Side-chain edits in a minibinder against a phosphotyrosine phosphatase

The target is an arthropod low molecular weight phosphotyrosine protein phosphatase.

Target sequence: MSDKRGVLFVCLGNICRSPIAEAVFQKLLDQRGLNDRWFCDSAATADYHTGEMPDHRAIKVLQENGIETKHRARRIKKDDFQRFEFIFGMDTNNIDSMKRFAPKGTESKIQLLGDYHPDGAQIIEDPYYLGGIDGFYANYDQCKKCCEAFLDKMSK

Starting binder sequence: QKYTLTKAQEELLDEIMARLKKIFAERGIFDFKSKKDRKKAIEVFREMALGKLPGASKEFVEFMKDPEKRRIAVKVFHDFMIDLAAQ

Co-folded model of the target and the binder:
């Protein structure tokens, strides 16, 4: 059994929000020297984009911040609820879908990532249906602040 | 307390789903058990939400700008896709 603590980031398609959260979290693990204690991944509640790279706008925002990703979209699976200690949805649809899917006794692992935001609880809204890149910059900022606050809390 | 759709808003979403089904047929999107066709279908839904399709509903475009309404519409679309796959 792994001694590392796992964090899974989940959104509908695993090409916009959750890959940003995963990449940001991994960067923080690298910067803080925490890779021996933590690992992360991301997944989707739906299979629309399975196998795809993240949306080009997500990649662009990450690149502008010195972050690369090789993640390919995948659907969440039952085993994820045993493998990961923390499972973060981006919005309430993600939470609802995961609670219906989760094995009995694992539902308490499911939380909103945005509840960790230092400025108060927020929803990390799906930018896929909005034009332009502004939603992706907002997602990046939210994910960074929430992941920082989460890791800060866990170090106390 | 929780947002629920008005009857007019429910009718709008029903009309949008019916229109999407017509566009799916026009674009050869028929196999909703196929990941490839489901991906094409969600791309069409996005085009509709952005007002990029001929005859796109301005009312639906405005509906999709509200985060709570957008989350409801996306859930309705996802359920619609499940229903199409079951046929």
């Amino acid at each position: 059994m792994s001694d590392k603590r796992g964090v899974l980031f989940v959104c509908l398609g695993n090409i916009c929000r959750s890959p940003i959260a995963e990449a940001v979290f991994q960067k923080l693990l690298d910067q803080r020297g925490l890779n021996d204690r933590w690992f992360c991944d991301s997944a989707a509640t739906a299979d629309y984009h399975t196998g795809e790279m993240p949306d080009h706008r997500a990649i662009k925002v990450l690149q502008e911040n010195g972050i690369e990703t090789k993640h390919r979209a995948r659907r969440i699976k039952k085993d994820d609820f045993q493998r990961f200690e923390f499972i973060f949805g981006m919005d309430t649809n993600n939470i609802d879908s995961m609670k219906r899917f989760a094995p009995k006794g694992t539902e308490s692992k499911i939380q909103l990532l945005g509840d960790y935001h230092p400025d108060g609880a927020q929803i990390i809204e799906d930018p896929y249906y909005l034009g332009g890149i502004d939603g992706f910059y907002a997602n990046y900022d939210q994910c960074k602040k929430c992941c920082e606050a989460f890791l800060d809390k866990m170090s106390k | 307390q929780k947002y629920t759709l008005t009857k007019a808003q429910e009718e709008l979403l029903d009309e949008i789903m019916a229109r999407l089904k017509k566009i799916f047929a026009e674009r050869g999107i028929f196999d909703f058990k196929s990941k490839k066709d489901r991906k094409k279908a969600i791309e069409v839904f996005r085009e509709m939400a952005l007002g990029k399709l001929p005859g796109a509903s301005k009312e639906f475009v405005e509906f999709m700008k509200d985060p709570e309404k957008r989350r409801i519409a996306v859930k309705v679309f996802h359920d619609f896709m499940i229903d199409l796959a079951a046929q």

However plausible they look, the structures and binding effects described here are computed predictions, not measurements.

Once K2->R is introduced into the starting binder, our first parent sequence, the candidate is predicted to bind neither more tightly nor more weakly. Position 2 lies in a loop at the binder's N-terminus, where neither lysine nor arginine makes lasting contact with the target. The edit is not kept.

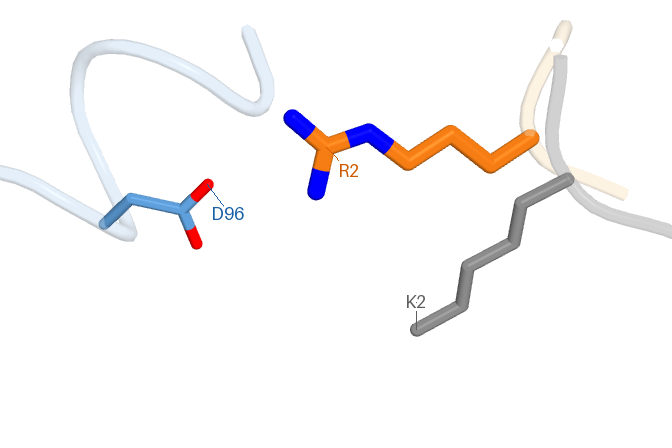
K2->R with target D96, showing the old side chain in gray, the new one in orange and the target residue in blue. Throughout, dashed lines are the polar contacts of just the one model drawn; only those that persist from model to model count as bonds in the text.

For R46->A, in binder helix 2, predicted affinity is compromised. The arginine lies against target Y128 and Y129 and hydrogen-bonds to the Y128 backbone, while alanine reaches only Y129. Binder L50 also loses target L130, and binder R70 comes off Y129. The long side chain seems worth having despite the like charge of target R57 nearby, and it stays.

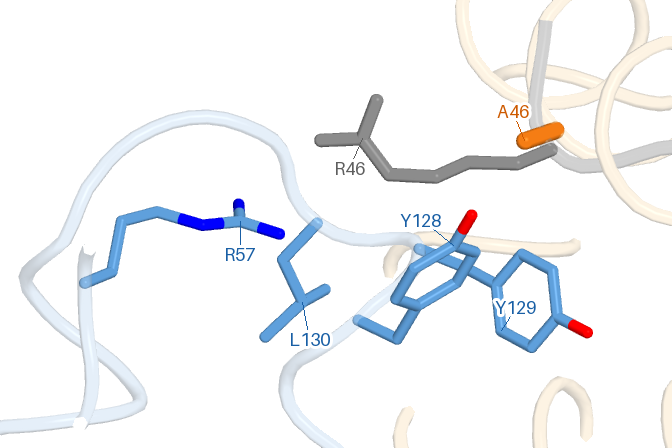
R46->A with target R57, Y128, Y129 and L130.

R38->V, also in helix 2, renders the binder less potent in modelled binding. Valine still touches target Y48, but it cannot replace the arginine's salt bridge to target D47, which is the likely cost. Binder R70 again leaves target Y129, and a new hydrogen bond from binder E43 to target Y128 does not make up the difference.

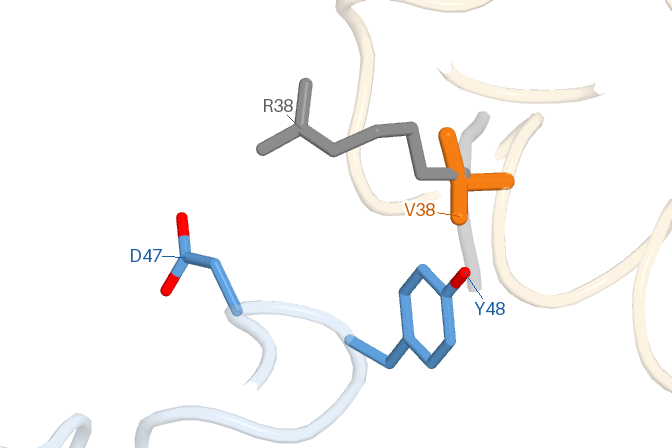
R38->V with target D47 and Y48.

Next door, the K39->M candidate is predicted to underperform the parent sequence in binding. The lysine rests against target E52 and forms a salt bridge with it. Methionine has similar length but no charge, and only grazes E52 and target Y48; binder R70 also loses target Y129. This patch appears to want a polar partner.

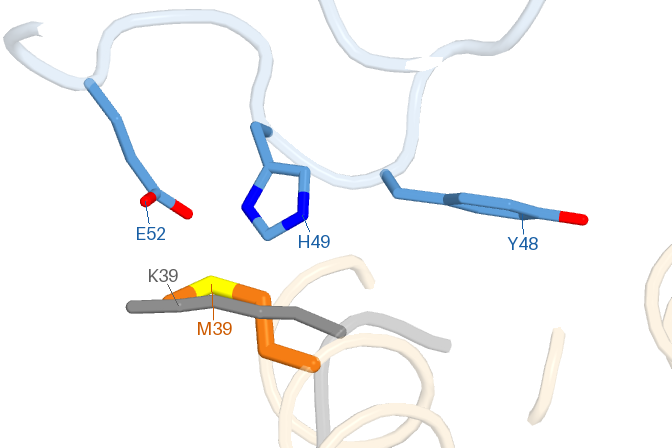
K39->M with target Y48, H49 and E52.

In the R38->Y candidate, computed recognition of the target is poorer. Like valine, tyrosine keeps contact with target Y48 and gives up the salt bridge to target D47, with the same shifts at binder E43 and R70. Since a small branched side chain and a large aromatic one both fall short, the missing ingredient is probably the positive charge.

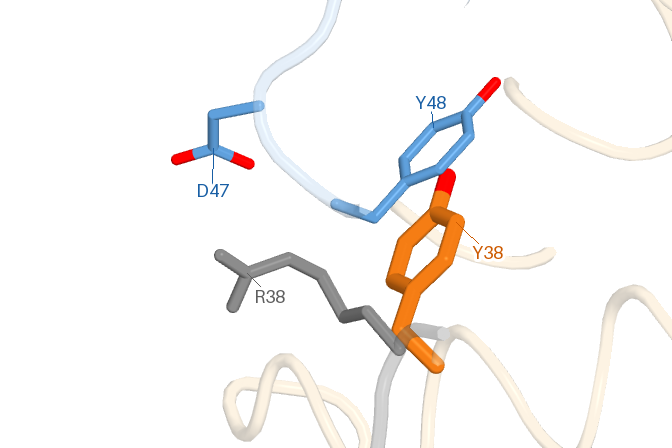
R38->Y with target D47 and Y48.

Once K39->H is introduced, the binder is predicted to bind more tightly. Histidine trades the salt bridge with target E52 for hydrogen bonds to E52, target H49 and the backbone of target Y48. Its ring can both donate and accept hydrogen bonds, which may suit this loop better than lysine's flexible charged tip or methionine's nonpolar chain. Elsewhere, binder R70 gains a hydrogen bond to the backbone of target D126, and binder F77 settles against Y48. This candidate becomes the parent sequence.

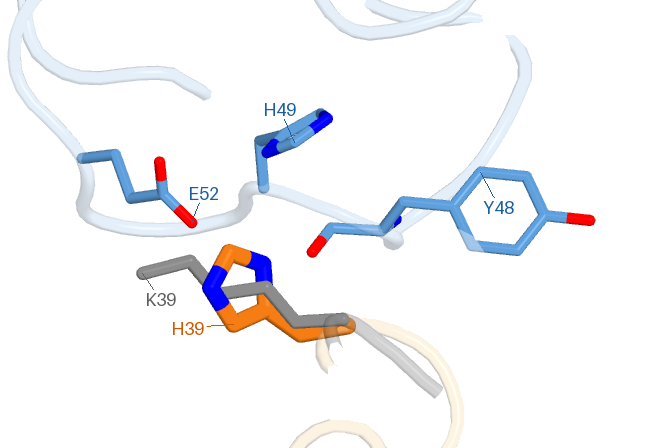
K39->H with target Y48, H49 and E52.

With F77->Y, in binder helix 4, expected affinity is essentially unaltered. Either ring rests on target Y48, and the added hydroxyl picks up no hydrogen bond to the target. Binder M81 loses its own contact with Y48, at no evident net cost. The parent sequence keeps F77.

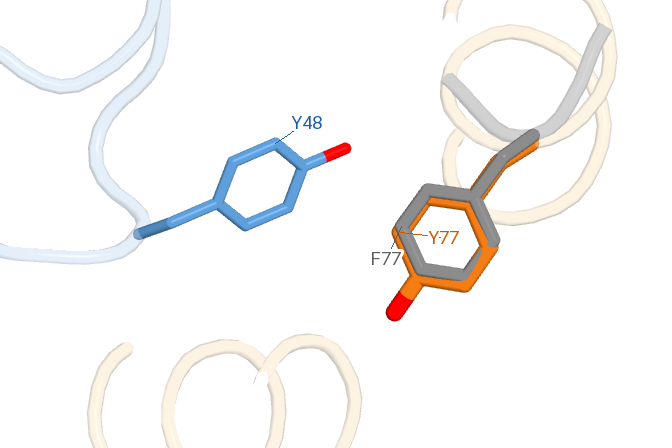
F77->Y with target Y48.

A49->G, in helix 2, is predicted to render the binder far less potent at binding the target. The alanine methyl sits against target Y129, whereas glycine makes no stable contact. Binder M64 and R70 lose Y129 too, and R70 gives up its bond to the target D126 backbone. Glycine may both leave a gap and loosen the helix, which would explain why so small an edit spreads so far.

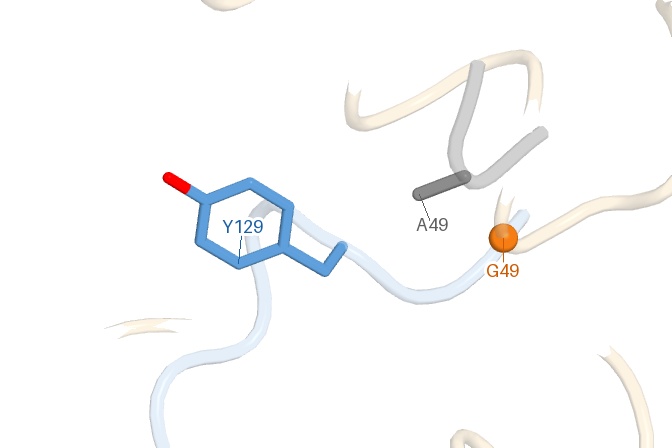
A49->G with target Y129.

In modelled binding, the I42->L candidate falls short of the parent sequence. From helix 2, isoleucine touches target Y48 and Y128, and leucine adds target H49 and Y129. However, binder H39 and R70 lose their hydrogen bonds to the target backbone, and binder F77 leaves Y48. Moving the branch point seems to win local contacts at the expense of the surrounding fit.

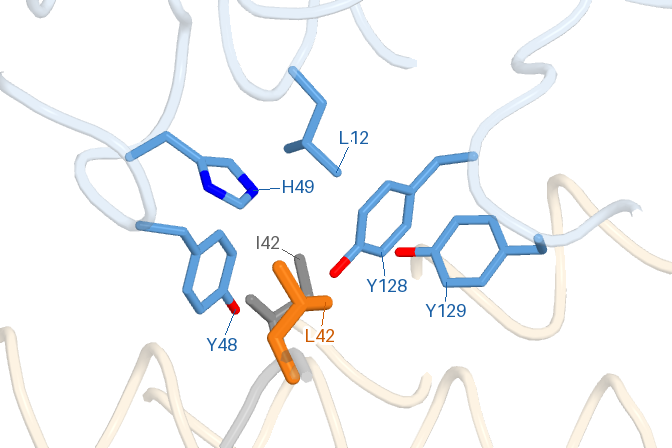
I42->L with target L12, Y48, H49, Y128 and Y129.

With M64->F, in binder helix 3, predicted recognition of the target is much poorer. Both side chains touch target Y129, but with phenylalanine binder R70 loses Y129 and the target D126 backbone, and binder L50 loses target L130. A rigid ring may crowd a site to which flexible methionine can adapt. Extra packing of binder H39 against target H49 does not rescue it.

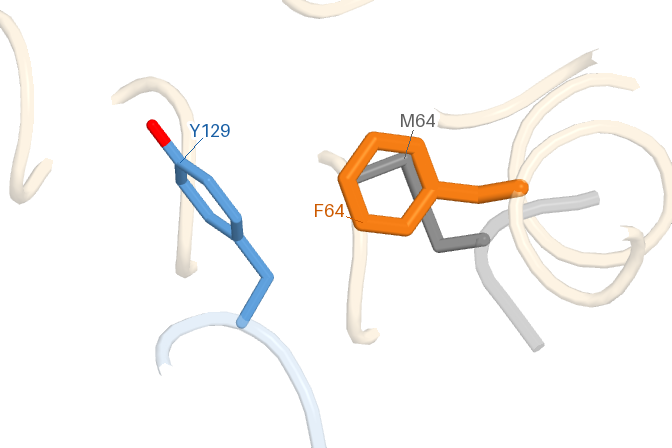
M64->F with target Y129.

Once R46->Q is introduced, the binder is expected to bind far more weakly. Glutamine preserves the hydrogen bond to the target Y128 backbone and the packing against Y128 and Y129, and it removes the like charge near target R57, so the local contacts do not explain the result. The cost may lie farther off, where binder R70 loses target D126 and Y129 and binder F77 loses target Y48, although binder K35 and L50 gain contacts.

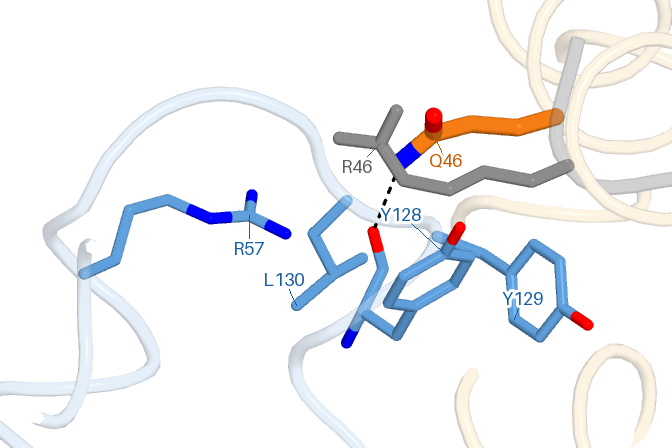
R46->Q with target R57, Y128, Y129 and L130.

For M81->L, in helix 4, computed affinity is severely compromised. Leucine touches target Y48 as methionine does, but binder H39 loses its bond to the Y48 backbone, and binder R70 lets go of target D126 and Y129. New contacts from binder H39 to target H49 and binder E43 to target Y128 do not compensate. The branched side chain perhaps changes how the helices sit around Y48.

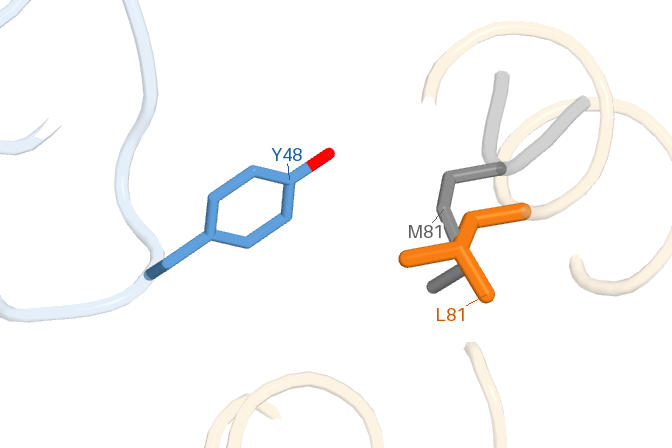
M81->L with target Y48.

R71->I, also in helix 4, renders the binder much less potent in predicted binding. The arginine lies along target D91 and forms a salt bridge with target E125. Isoleucine retains only the backbone hydrogen bond to target N93. Binder R70 now pairs with E125 but leaves target D126 and Y129, and binder M64 loses Y129 as well. A short hydrophobic side chain looks ill suited to this acidic patch.

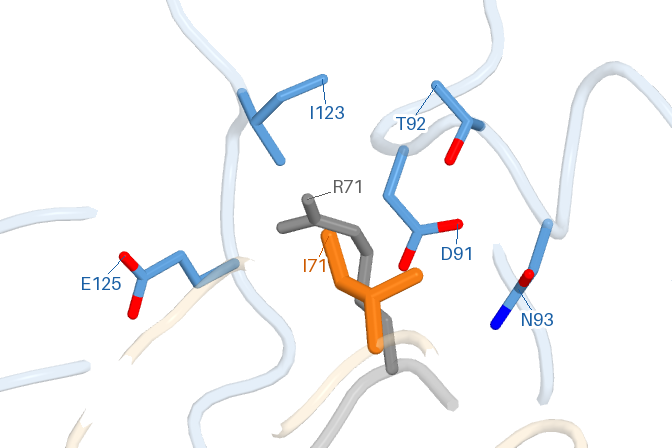
R71->I with target D91, T92, N93, I123 and E125.

The R71->M candidate's modelled binding trails that of the parent sequence by a wide margin. Methionine keeps the backbone hydrogen bond and lies against target D91 and N93, yet it cannot form the salt bridge to target E125. Binder R70 again switches to E125 from target D126 and Y129, and binder H39 loses the target Y48 backbone. Taken with isoleucine, this suggests that packing cannot substitute for charge here.

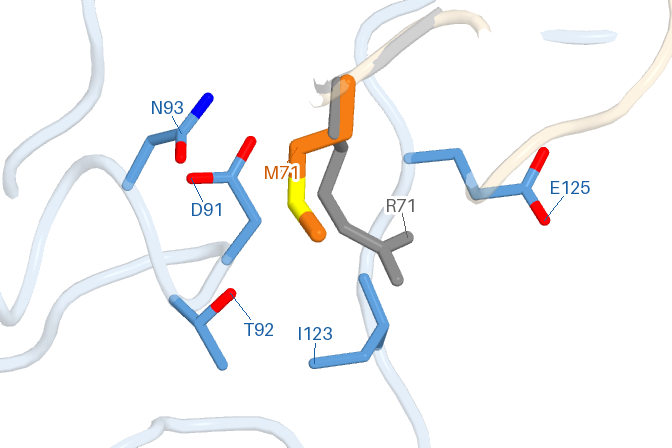
R71->M with target D91, T92, N93, I123 and E125.

In the H78->D candidate, edited in helix 4, predicted recognition of the target is better. Histidine and aspartate both touch target Y48 and hydrogen-bond to it, and the only added contact is binder R38 packing against target D47, so the contacts say little about the gain. One possibility is that a compact carboxylate is a better acceptor for the tyrosine hydroxyl. D78 joins H39 in the parent sequence.

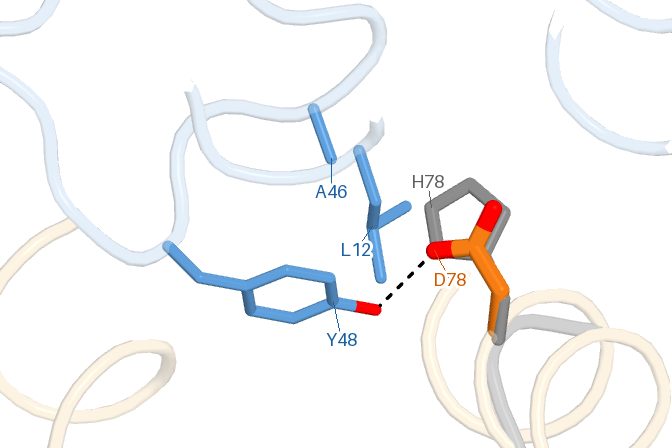
H78->D with target L12, A46 and Y48.

Once D78->F is introduced, computed binding becomes far weaker. Phenylalanine stays against target Y48 and reaches target L12, but it cannot make the hydrogen bond to Y48 that both aspartate and histidine provide. Binder H39 also loses the Y48 backbone, and binder K35 and R38 stop packing against target D47, though K35 and binder E43 gain hydrogen bonds elsewhere. A polar partner for Y48 seems to matter more than added hydrophobic surface.

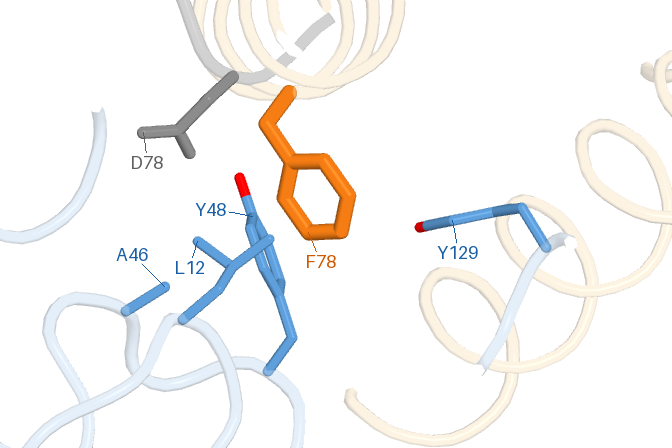
D78->F with target L12, A46, Y48 and Y129.

For K2->R, now made alongside H39 and D78, predicted affinity is about the same as that of the parent sequence. As before, neither side chain engages the target in any sustained way, and the charge is conserved. K2 stays.

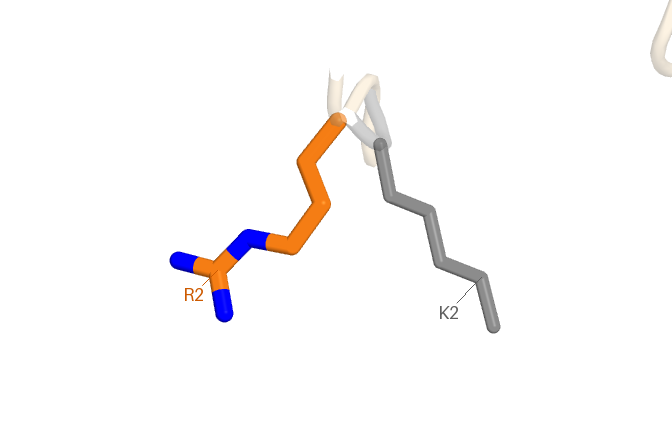
K2->R, with no target residue near enough to be drawn.

D66->N is expected to leave the binder neither more nor less potent at binding the target. The residue sits in the loop leading into helix 4, and neither form holds a contact with the target, which is presumably why removing the charge matters so little. The edit is not carried forward.

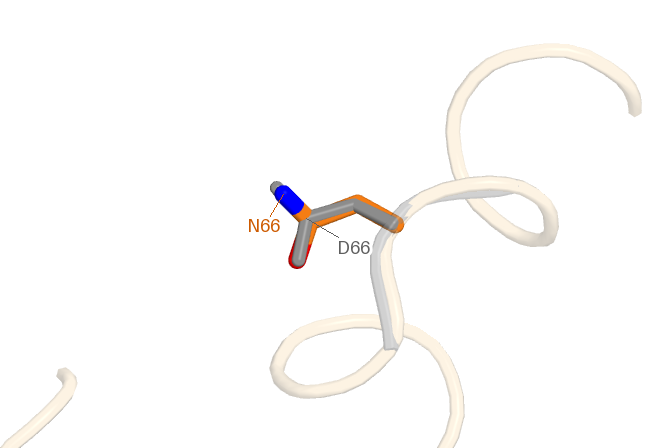
D66->N, with no target residue near enough to be drawn.

The best design is the starting binder with K39->H and H78->D. It is predicted to bind far better than the start, and its interface is modelled with confidence.

Final binder sequence: QKYTLTKAQEELLDEIMARLKKIFAERGIFDFKSKKDRHKAIEVFREMALGKLPGASKEFVEFMKDPEKRRIAVKVFDDFMIDLAAQ

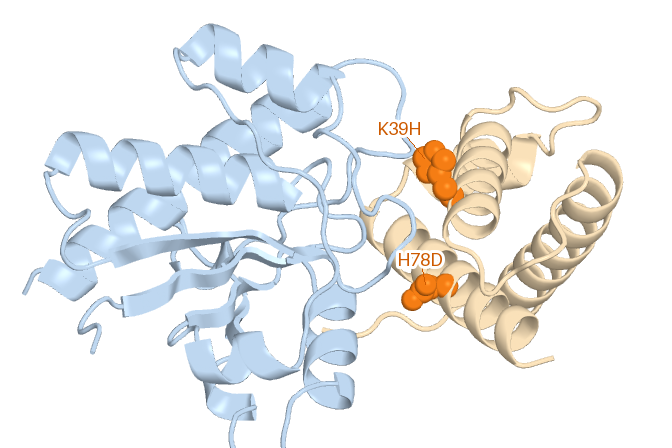
The whole final complex, with the target in pale blue, the binder in pale orange and the side chains that differ from the start as orange spheres.

The predictions favor a binder that fits closely around two tyrosine-bearing target loops and meets the nearby acids with polar or positive side chains. At target Y48, they favor histidine at binder position 39 to hydrogen-bond along the loop, a small acceptor such as aspartate at 78, and arginine at 38 to pair with target D47. Binder I42, F77 and M81 supply the hydrophobic surround, with tyrosine tolerated at 77.

At target Y128 and Y129, the predictions favor arginine at binder position 46, alanine's methyl at 49 and a flexible methionine at 64. Binder F45, L50, R70 and V74 also line this loop, though no edit tests them. Arginine is preferred at 71, where it pairs with target E125 and may leave binder R70 free to hold target D126 and Y129.

The changes to avoid, on these predictions, are removing the charge at binder positions 38, 46 or 71, placing nonpolar side chains at 39 or 78, and putting glycine at 49. Shape also appears to matter: leucine at 42 or 81 and phenylalanine at 64 all keep their local contacts, yet each costs contacts elsewhere and lowers predicted affinity.